The target is the molybdopterin synthase sulfur carrier subunit from Euryarchaeota.

Target sequence: MVKVKLFANFREIAGVREVEIDARDVYELLNKLVVEFPKMRELVFEGDRVREYVNIMVNEDLVRGNKDLSPSDVVAIFPPVSGGK

Starting antibody Fv, with VH and VL each numbered sequentially: VH: EVQLVESGGGLVQPGRSLTLSCGASGFTFSRKAMHWVRQAPGKGLEWVSGISASGSSTGYADSVKGRFIISRDNAKNSLYLHMRSLTAEDTALYYCAKSVMPTNPSDGTSKYWGQGTLVTVSS VL: QSVLTQPPSVSAAPGQKVAISCSGSTSEIGDNDVSWYQQFPGTAPKLLLYDDDKRPSGIPDRFSGSKSGTSATLGITGLQTGDEAVYFCSTEDLVLVILLFGGGTKLTVL

Co-folded model of the target and the binder:
Amino acid sequence: MVKVKLFANFREIAGVREVEIDARDVYELLNKLVVEFPKMRELVFEGDRVREYVNIMVNEDLVRGNKDLSPSDVVAIFPPVSGGK
Amino acid sequence: EVQLVESGGGLVQPGRSLTLSCGASGFTFSRKAMHWVRQAPGKGLEWVSGISASGSSTGYADSVKGRFIISRDNAKNSLYLHMRSLTAEDTALYYCAKSVMPTNPSDGTSKYWGQGTLVTVSS
Amino acid sequence: QSVLTQPPSVSAAPGQKVAISCSGSTSEIGDNDVSWYQQFPGTAPKLLLYDDDKRPSGIPDRFSGSKSGTSATLGITGLQTGDEAVYFCSTEDLVLVILLFGGGTKLTVL
């Protein structure tokens, strides 16, 4: 089970700060996440594609494509950054 | 136990360069974002720069942007800060700090910072 | 200047309680988890709270945290003279790789 930390509107939809999901890679994890929390679908996906602006991190490193996961990995999901300098 | 040991501080003249180092142990360094934070005498904490776990992303405070370069060597568990064009306003105790988010819980320690290395910029 | 706003000082008698506020924007506090640090003179800051309200091992439960909207609060009950220190709030944005601090609040225990 991979630990998934949820932030901002993802946390609000799920009602929890984190969940555990059994997934072998990031895309499988995201698909399972939106099955469990259907209201997240429009935040994560645009059609069949992962939205460019969703920030997916694996072990405190930003990931832009699919990445294999192990049970010790921690995935964090953030909305788009609104206030950078 | 988590240990962060800063080194490389000292007295330098304005306009000169200095490289700080931080040796890390007791945690998986390559899975943690890292930061440099400084504290001028009698002042608060000022974030200087940060670097992602892989080193692929960096951030800089406006006051140091273009003058300082953060880097890391995950094979050596080391964090670096290359400081150029130093001024008296860079005089501070420089701390190496690890991210508290979003990894597995620590081993029960509240130790996320080193002891600091002093940089004094004076003519 | 500090991005997060804290009162410069608070005080109370031993055995009493205090609350230390930390405020900022939605992107600074609302969307990111708050950490609190305790700093005694001549020492490095020590992590006191993380994830808005969680305590590392060894931190007693008389230290507590909460967050509402864009305001976070550190609560300390049963004040002891050994709690006299400066307390900083902080937020971390891992995407931008930024770490923000409040200006610090000096706690005096009378």

All structures and effects on binding described here are computed predictions, not laboratory measurements.

## Step 1: VH 108 and VL 95

If VH G108L/VL V95P were made in the starting design, binding would be expected to improve. In CDR-L3, VL Val95 rests against target Asn55, Phe78 and Val81. Proline keeps Asn55 and Phe78 and exchanges Val81 for Met57, so its compact ring may suit this largely nonpolar patch. VH 108, in CDR-H3, makes no consistent target contact as glycine or leucine. Neither substitution can be credited separately, and both are carried forward in the new parent.

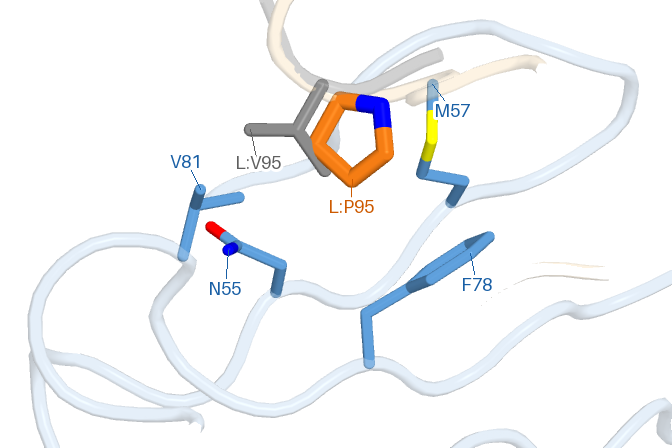
VL V95P beside target Asn55, Met57, Phe78 and Val81, with the old side chain gray, the new one orange and target residues blue. Throughout, dashed lines are the polar contacts of just the one model drawn; the description keeps to bonds found in a majority of the models.

## Step 2: VH 33

Variant VH A33I shows essentially no change in predicted affinity. This CDR-H1 position hydrogen-bonds to target Glu60 through its backbone, which either residue can do. Isoleucine adds packing against Glu60, but VL Leu94 loses touch with that residue and VH Met101 with target Lys5. The changes may offset each other, and the parent is retained.

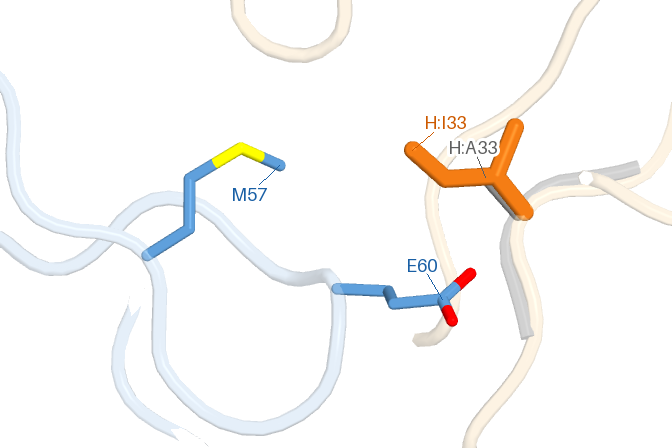
VH A33I with target Met57 and Glu60.

## Step 3: VL 33

Next to the parent, the VL D33Y variant is predicted to bind far worse. VL Asp33, in CDR-L1, forms salt bridges with target Arg11 and Arg17. With tyrosine, the antibody cannot be placed reliably on the target. A bulky neutral ring is probably a poor replacement for a carboxylate beside these arginines, and the substitution is dropped.

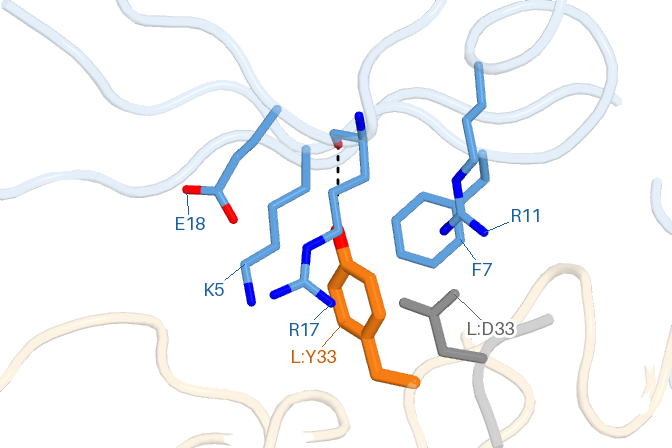
VL D33Y with target Lys5, Phe7, Arg11, Arg17 and Glu18.

## Step 4: VH 31 and VL 94

For VH R31E/VL L94F, the computed consequence is much weaker binding. In the parent, VH Arg31 of CDR-H1 lies against target Asn59, hydrogen-bonds to Ser72 and pairs with Asp73, while VL Leu94 of CDR-L3 touches target Met57 and Glu60. The variant has no dependable bound structure. Repulsion between the new glutamate and target Asp73 is plausible, although the larger phenylalanine may contribute. Neither is kept.

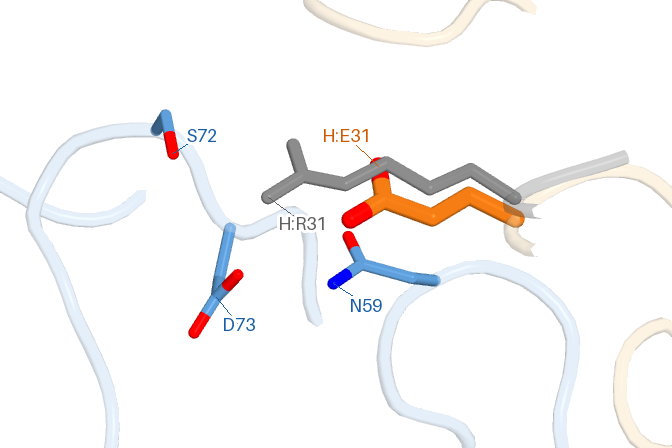
VH R31E, superposed on the parent's pose, with target Asn59, Ser72 and Asp73.

## Step 5: VH 53 and VL 52

Making VH A53H/VL D52N sends predicted binding sharply down. VH Ala53, in CDR-H2, sits against target Glu60, and its backbone hydrogen-bonds to Glu60 and Asp61. VL Asp52, in CDR-L2, forms a salt bridge with target Arg17. How the variant docks is uncertain. Histidine may crowd a close backbone approach, and asparagine removes a complementary charge, but their effects cannot be separated. The parent stands.

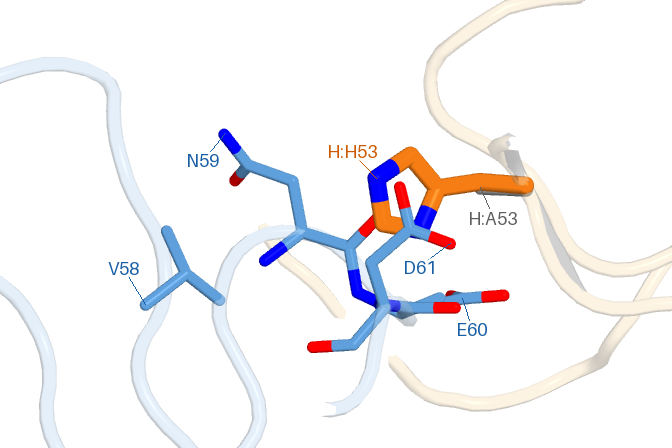
VH A53H, superposed on the parent's pose, with target Val58, Asn59, Glu60 and Asp61.

## Step 6: VH 33 and VH 53

If VH A33I/A53S were introduced, modelled binding would improve. VH Ser53 preserves the backbone pairing with target Glu60 and adds hydrogen bonds to the main chain of Asn59 and Glu60, while VH Ile33 again leans on Glu60. Hydrogen bonds from VH 52 and 53 to target Asp61 disappear, as does the contact of VL Leu94 with Glu60.

Because VH A33I alone makes little difference, the gain points to the serine, at least alongside isoleucine. Its hydroxyl appears to reach the target backbone while adding little bulk. Both substitutions enter the parent.

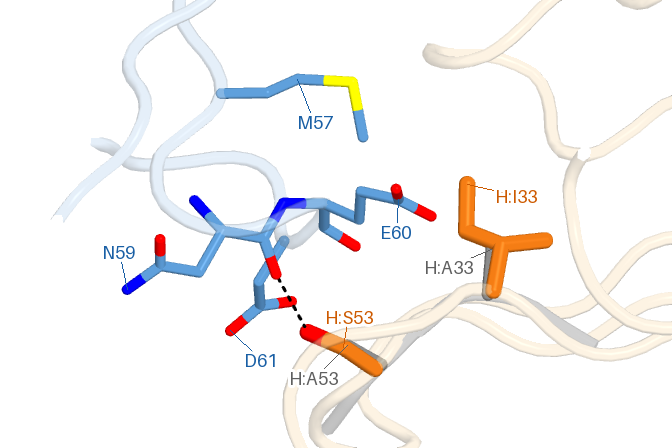
VH A33I/A53S with target Met57, Asn59, Glu60 and Asp61.

## Step 7: VH 99 and VL 51

Compared with the parent, VH S99H/VL D51Q is predicted to bind far more weakly. In CDR-H3, VH His99 retains serine's hydrogen bond to target Glu60 and adds packing there. In CDR-L2, VL Gln51 retains the backbone hydrogen bond to target Arg17, and VH Ser52 regains its bond to target Asp61. These contacts do not explain the loss. The variant is set aside.

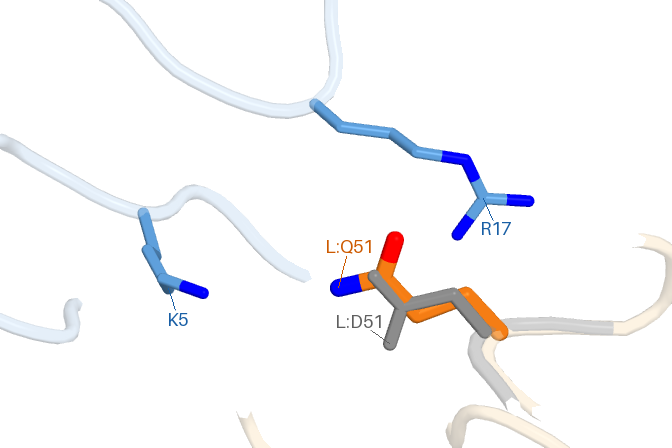
VL D51Q with target Lys5 and Arg17.

## Step 8: VH 99 and VL 33

Variant VH S99W/VL D33W shows a large loss in computed affinity. VH Trp99 gives up the hydrogen bond to target Glu60. VL Trp33 trades the salt bridges to target Arg11 and Arg17 for packing against Lys5, Phe7 and Arg17.

The antibody also shifts, taking VH Arg31 away from target Asn59, Ser72 and Asp73. VH Arg31 and Lys32 now reach target Asp61, and VH Ile33 meets target Met57. The new contacts apparently cannot replace the original polar network, and neither tryptophan is kept.

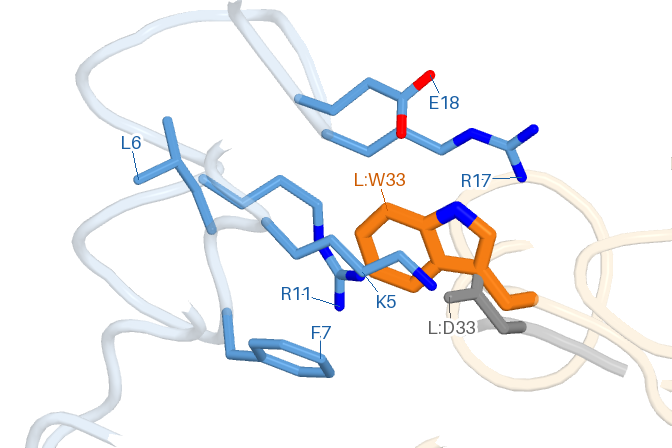
VL D33W, with the parent superposed on the new pose, beside target Lys5, Phe7, Arg11 and Arg17.

## Step 9: VH 100

For VH V100T, the predicted consequence is stronger binding. Neither valine nor threonine consistently touches the target from this CDR-H3 position, so direct contacts offer no explanation. Threonine is similar in shape but carries a hydroxyl, which might influence the loop's conformation or solvation. This variant becomes the parent.

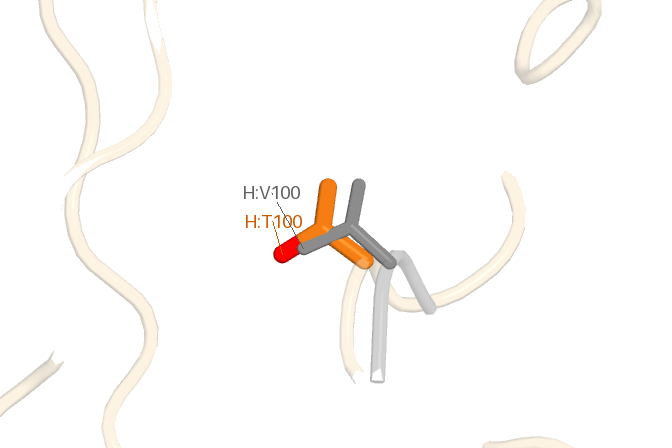
VH V100T, with no target residue near enough to draw.

## Step 10: VH 31

Making VH R31K leaves predicted binding about where it is. Lysine stays against target Asn59 but lacks arginine's hydrogen bonds to Ser72 and its salt bridge with Asp73. Those particular bonds therefore seem dispensable when a long, positive side chain remains, which fits charge reversal being a possible problem in step 4. The parent keeps arginine.

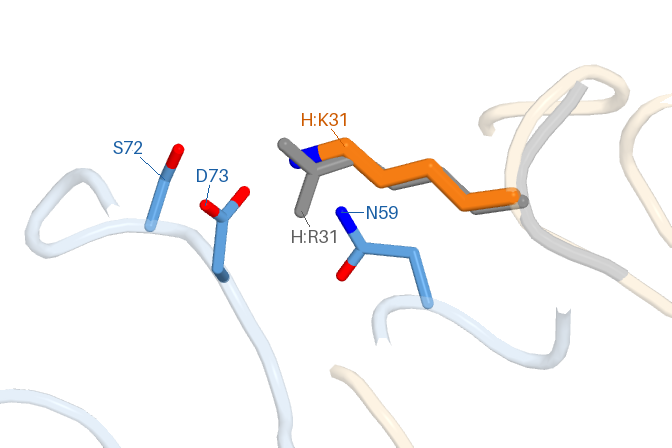
VH R31K with target Asn59, Ser72 and Asp73.

## Step 11: VL 95

If VL P95L were made, binding would be expected to weaken. Leucine touches the same target residues as proline, Asn55, Met57 and Phe78, although VL Asp31 in CDR-L1 loses contact with target Ala8. Proline's advantage may thus lie in constraining the shape of CDR-L3 more than in supplying nonpolar surface. Proline stays.

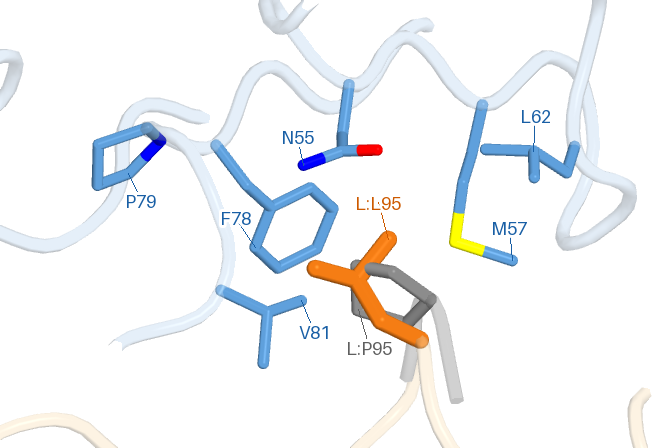
VL P95L with target Asn55, Met57, Leu62, Phe78, Pro79 and Val81.

## Step 12: VH 32

Variant VH K32Y shows a steep fall in predicted affinity. VH Lys32, in CDR-H1, lies along target Glu60 and forms a salt bridge with it, whereas the tyrosine variant yields no well-defined complex. Lysine probably balances the charge of a glutamate closely surrounded by VH loops, which a neutral ring cannot do. The parent is unchanged.

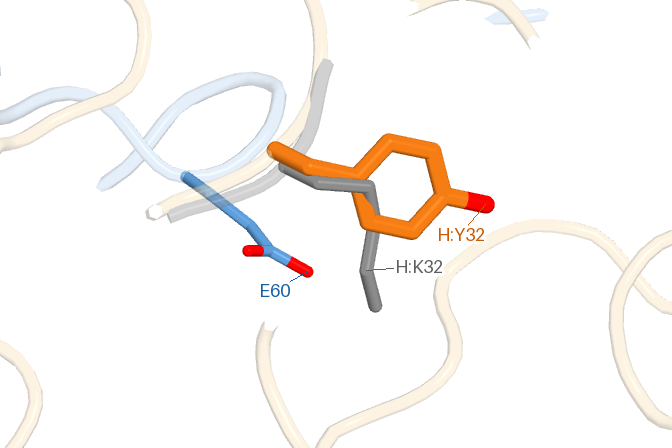
VH K32Y with target Glu60.

## Step 13: VH 52 and VL 93

Relative to the parent, VH S52T/VL D93T is modelled to bind worse. VH Ser52, in CDR-H2, only grazes target Glu60 and Asp61, and threonine remains marginal while also brushing Met57. In CDR-L3, VL Thr93 replaces aspartate's hydrogen bond to target Ser82 with packing against Val81.

Elsewhere, VL Asp51 gains a salt bridge with target Lys5, and VL Leu94 reaches target Phe7. However, VH Arg31 and Ser99 lose hydrogen bonding to target Ser72 and Glu60, respectively, and VH Met101 leaves target Lys5. The losses seem to outweigh the gains, though neither substitution can be singled out. Both are dropped.

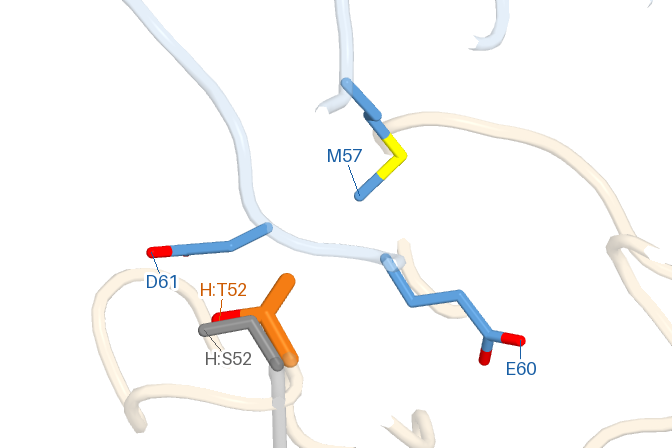
VH S52T with target Met57, Glu60 and Asp61.

## Step 14: VH 99 and VL 94

For VH S99N/VL L94F, the computed consequence is weaker binding. VH Asn99 still hydrogen-bonds to target Glu60, while VL Phe94 keeps target Phe78 but exchanges Met57 for Phe7. Every variant so far that enlarges either position fares worse, suggesting limited room, but each carries a second substitution that clouds the inference. The parent is retained.

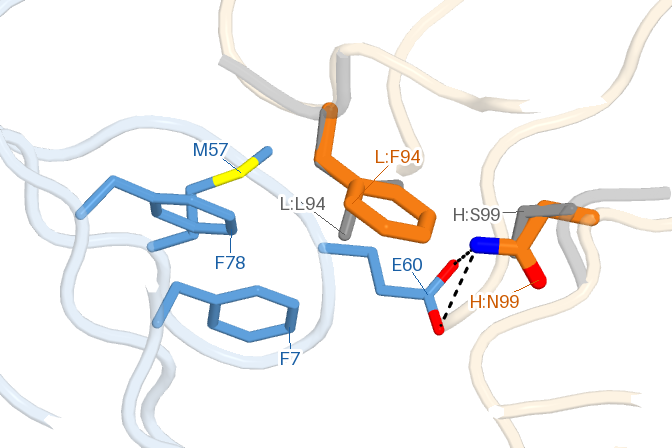
VH S99N/VL L94F with target Phe7, Met57, Glu60 and Phe78.

## Step 15: VH 100 and VL 93

Making VH T100V/VL D93Q lowers predicted binding greatly. VH 100 still has no lasting target contact, and VL Gln93 loses the hydrogen bond to target Ser82 without finding another partner. VH Arg31, Ser99 and Met101 lose the same contacts as in step 13, while VH Thr103 gains target Glu60 and VL Pro95 gains target Leu62. Reversing step 9 probably explains part of the decline, and the recurring losses suggest that VL Asp93 helps position the antibody. Neither substitution is adopted.

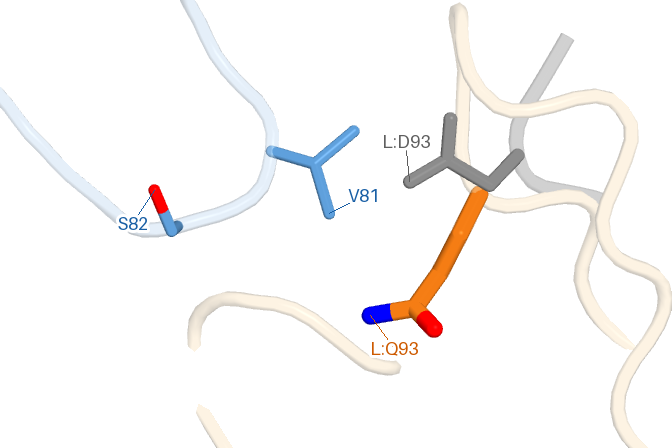
VL D93Q with target Val81 and Ser82.

## Final design and target preferences

The best design is the parent from step 9, carrying VH A33I/A53S/V100T/G108L and VL V95P. It is predicted to bind far better than the starting design, with a confidently modelled interface.

Final sequence: VH: EVQLVESGGGLVQPGRSLTLSCGASGFTFSRKIMHWVRQAPGKGLEWVSGISSSGSSTGYADSVKGRFIISRDNAKNSLYLHMRSLTAEDTALYYCAKSTMPTNPSDLTSKYWGQGTLVTVSS VL: QSVLTQPPSVSAAPGQKVAISCSGSTSEIGDNDVSWYQQFPGTAPKLLLYDDDKRPSGIPDRFSGSKSGTSATLGITGLQTGDEAVYFCSTEDLPLVILLFGGGTKLTVL

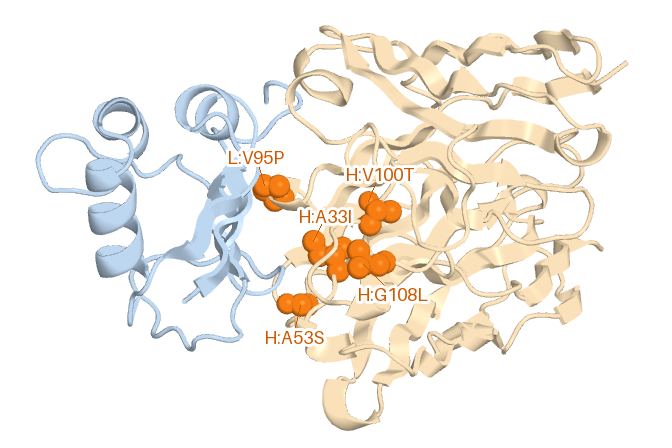
The final complex, with the target pale blue, the antibody pale orange and side chains that differ from the start as orange spheres.

The predictions favor a polar network around target Asn59, Glu60 and Asp61. It draws on a positive charge at VH 32, backbone hydrogen bonds from VH 33 and 53, and small hydroxyl side chains at VH 53 and 99. The untested serines at VH 54 and 56 bond to target Asp61, and either arginine or lysine serves at VH 31.

In VL, the predictions favor aspartate at 33, facing target Arg11 and Arg17, and proline at 95, against target Asn55, Met57 and Phe78. Paired substitutions give less direct support to VL Asp52, Asp93 and Leu94. Threonine is preferred to valine at VH 100 despite making no regular contact.

The predictions argue most clearly against replacing VH Lys32 or VL Asp33 with aromatic residues, and more tentatively against a negative charge at VH 31 or bulky side chains at VH 53, VH 99 and VL 94. Overall, they favor matched charges and compact hydrogen-bonding residues over added bulk.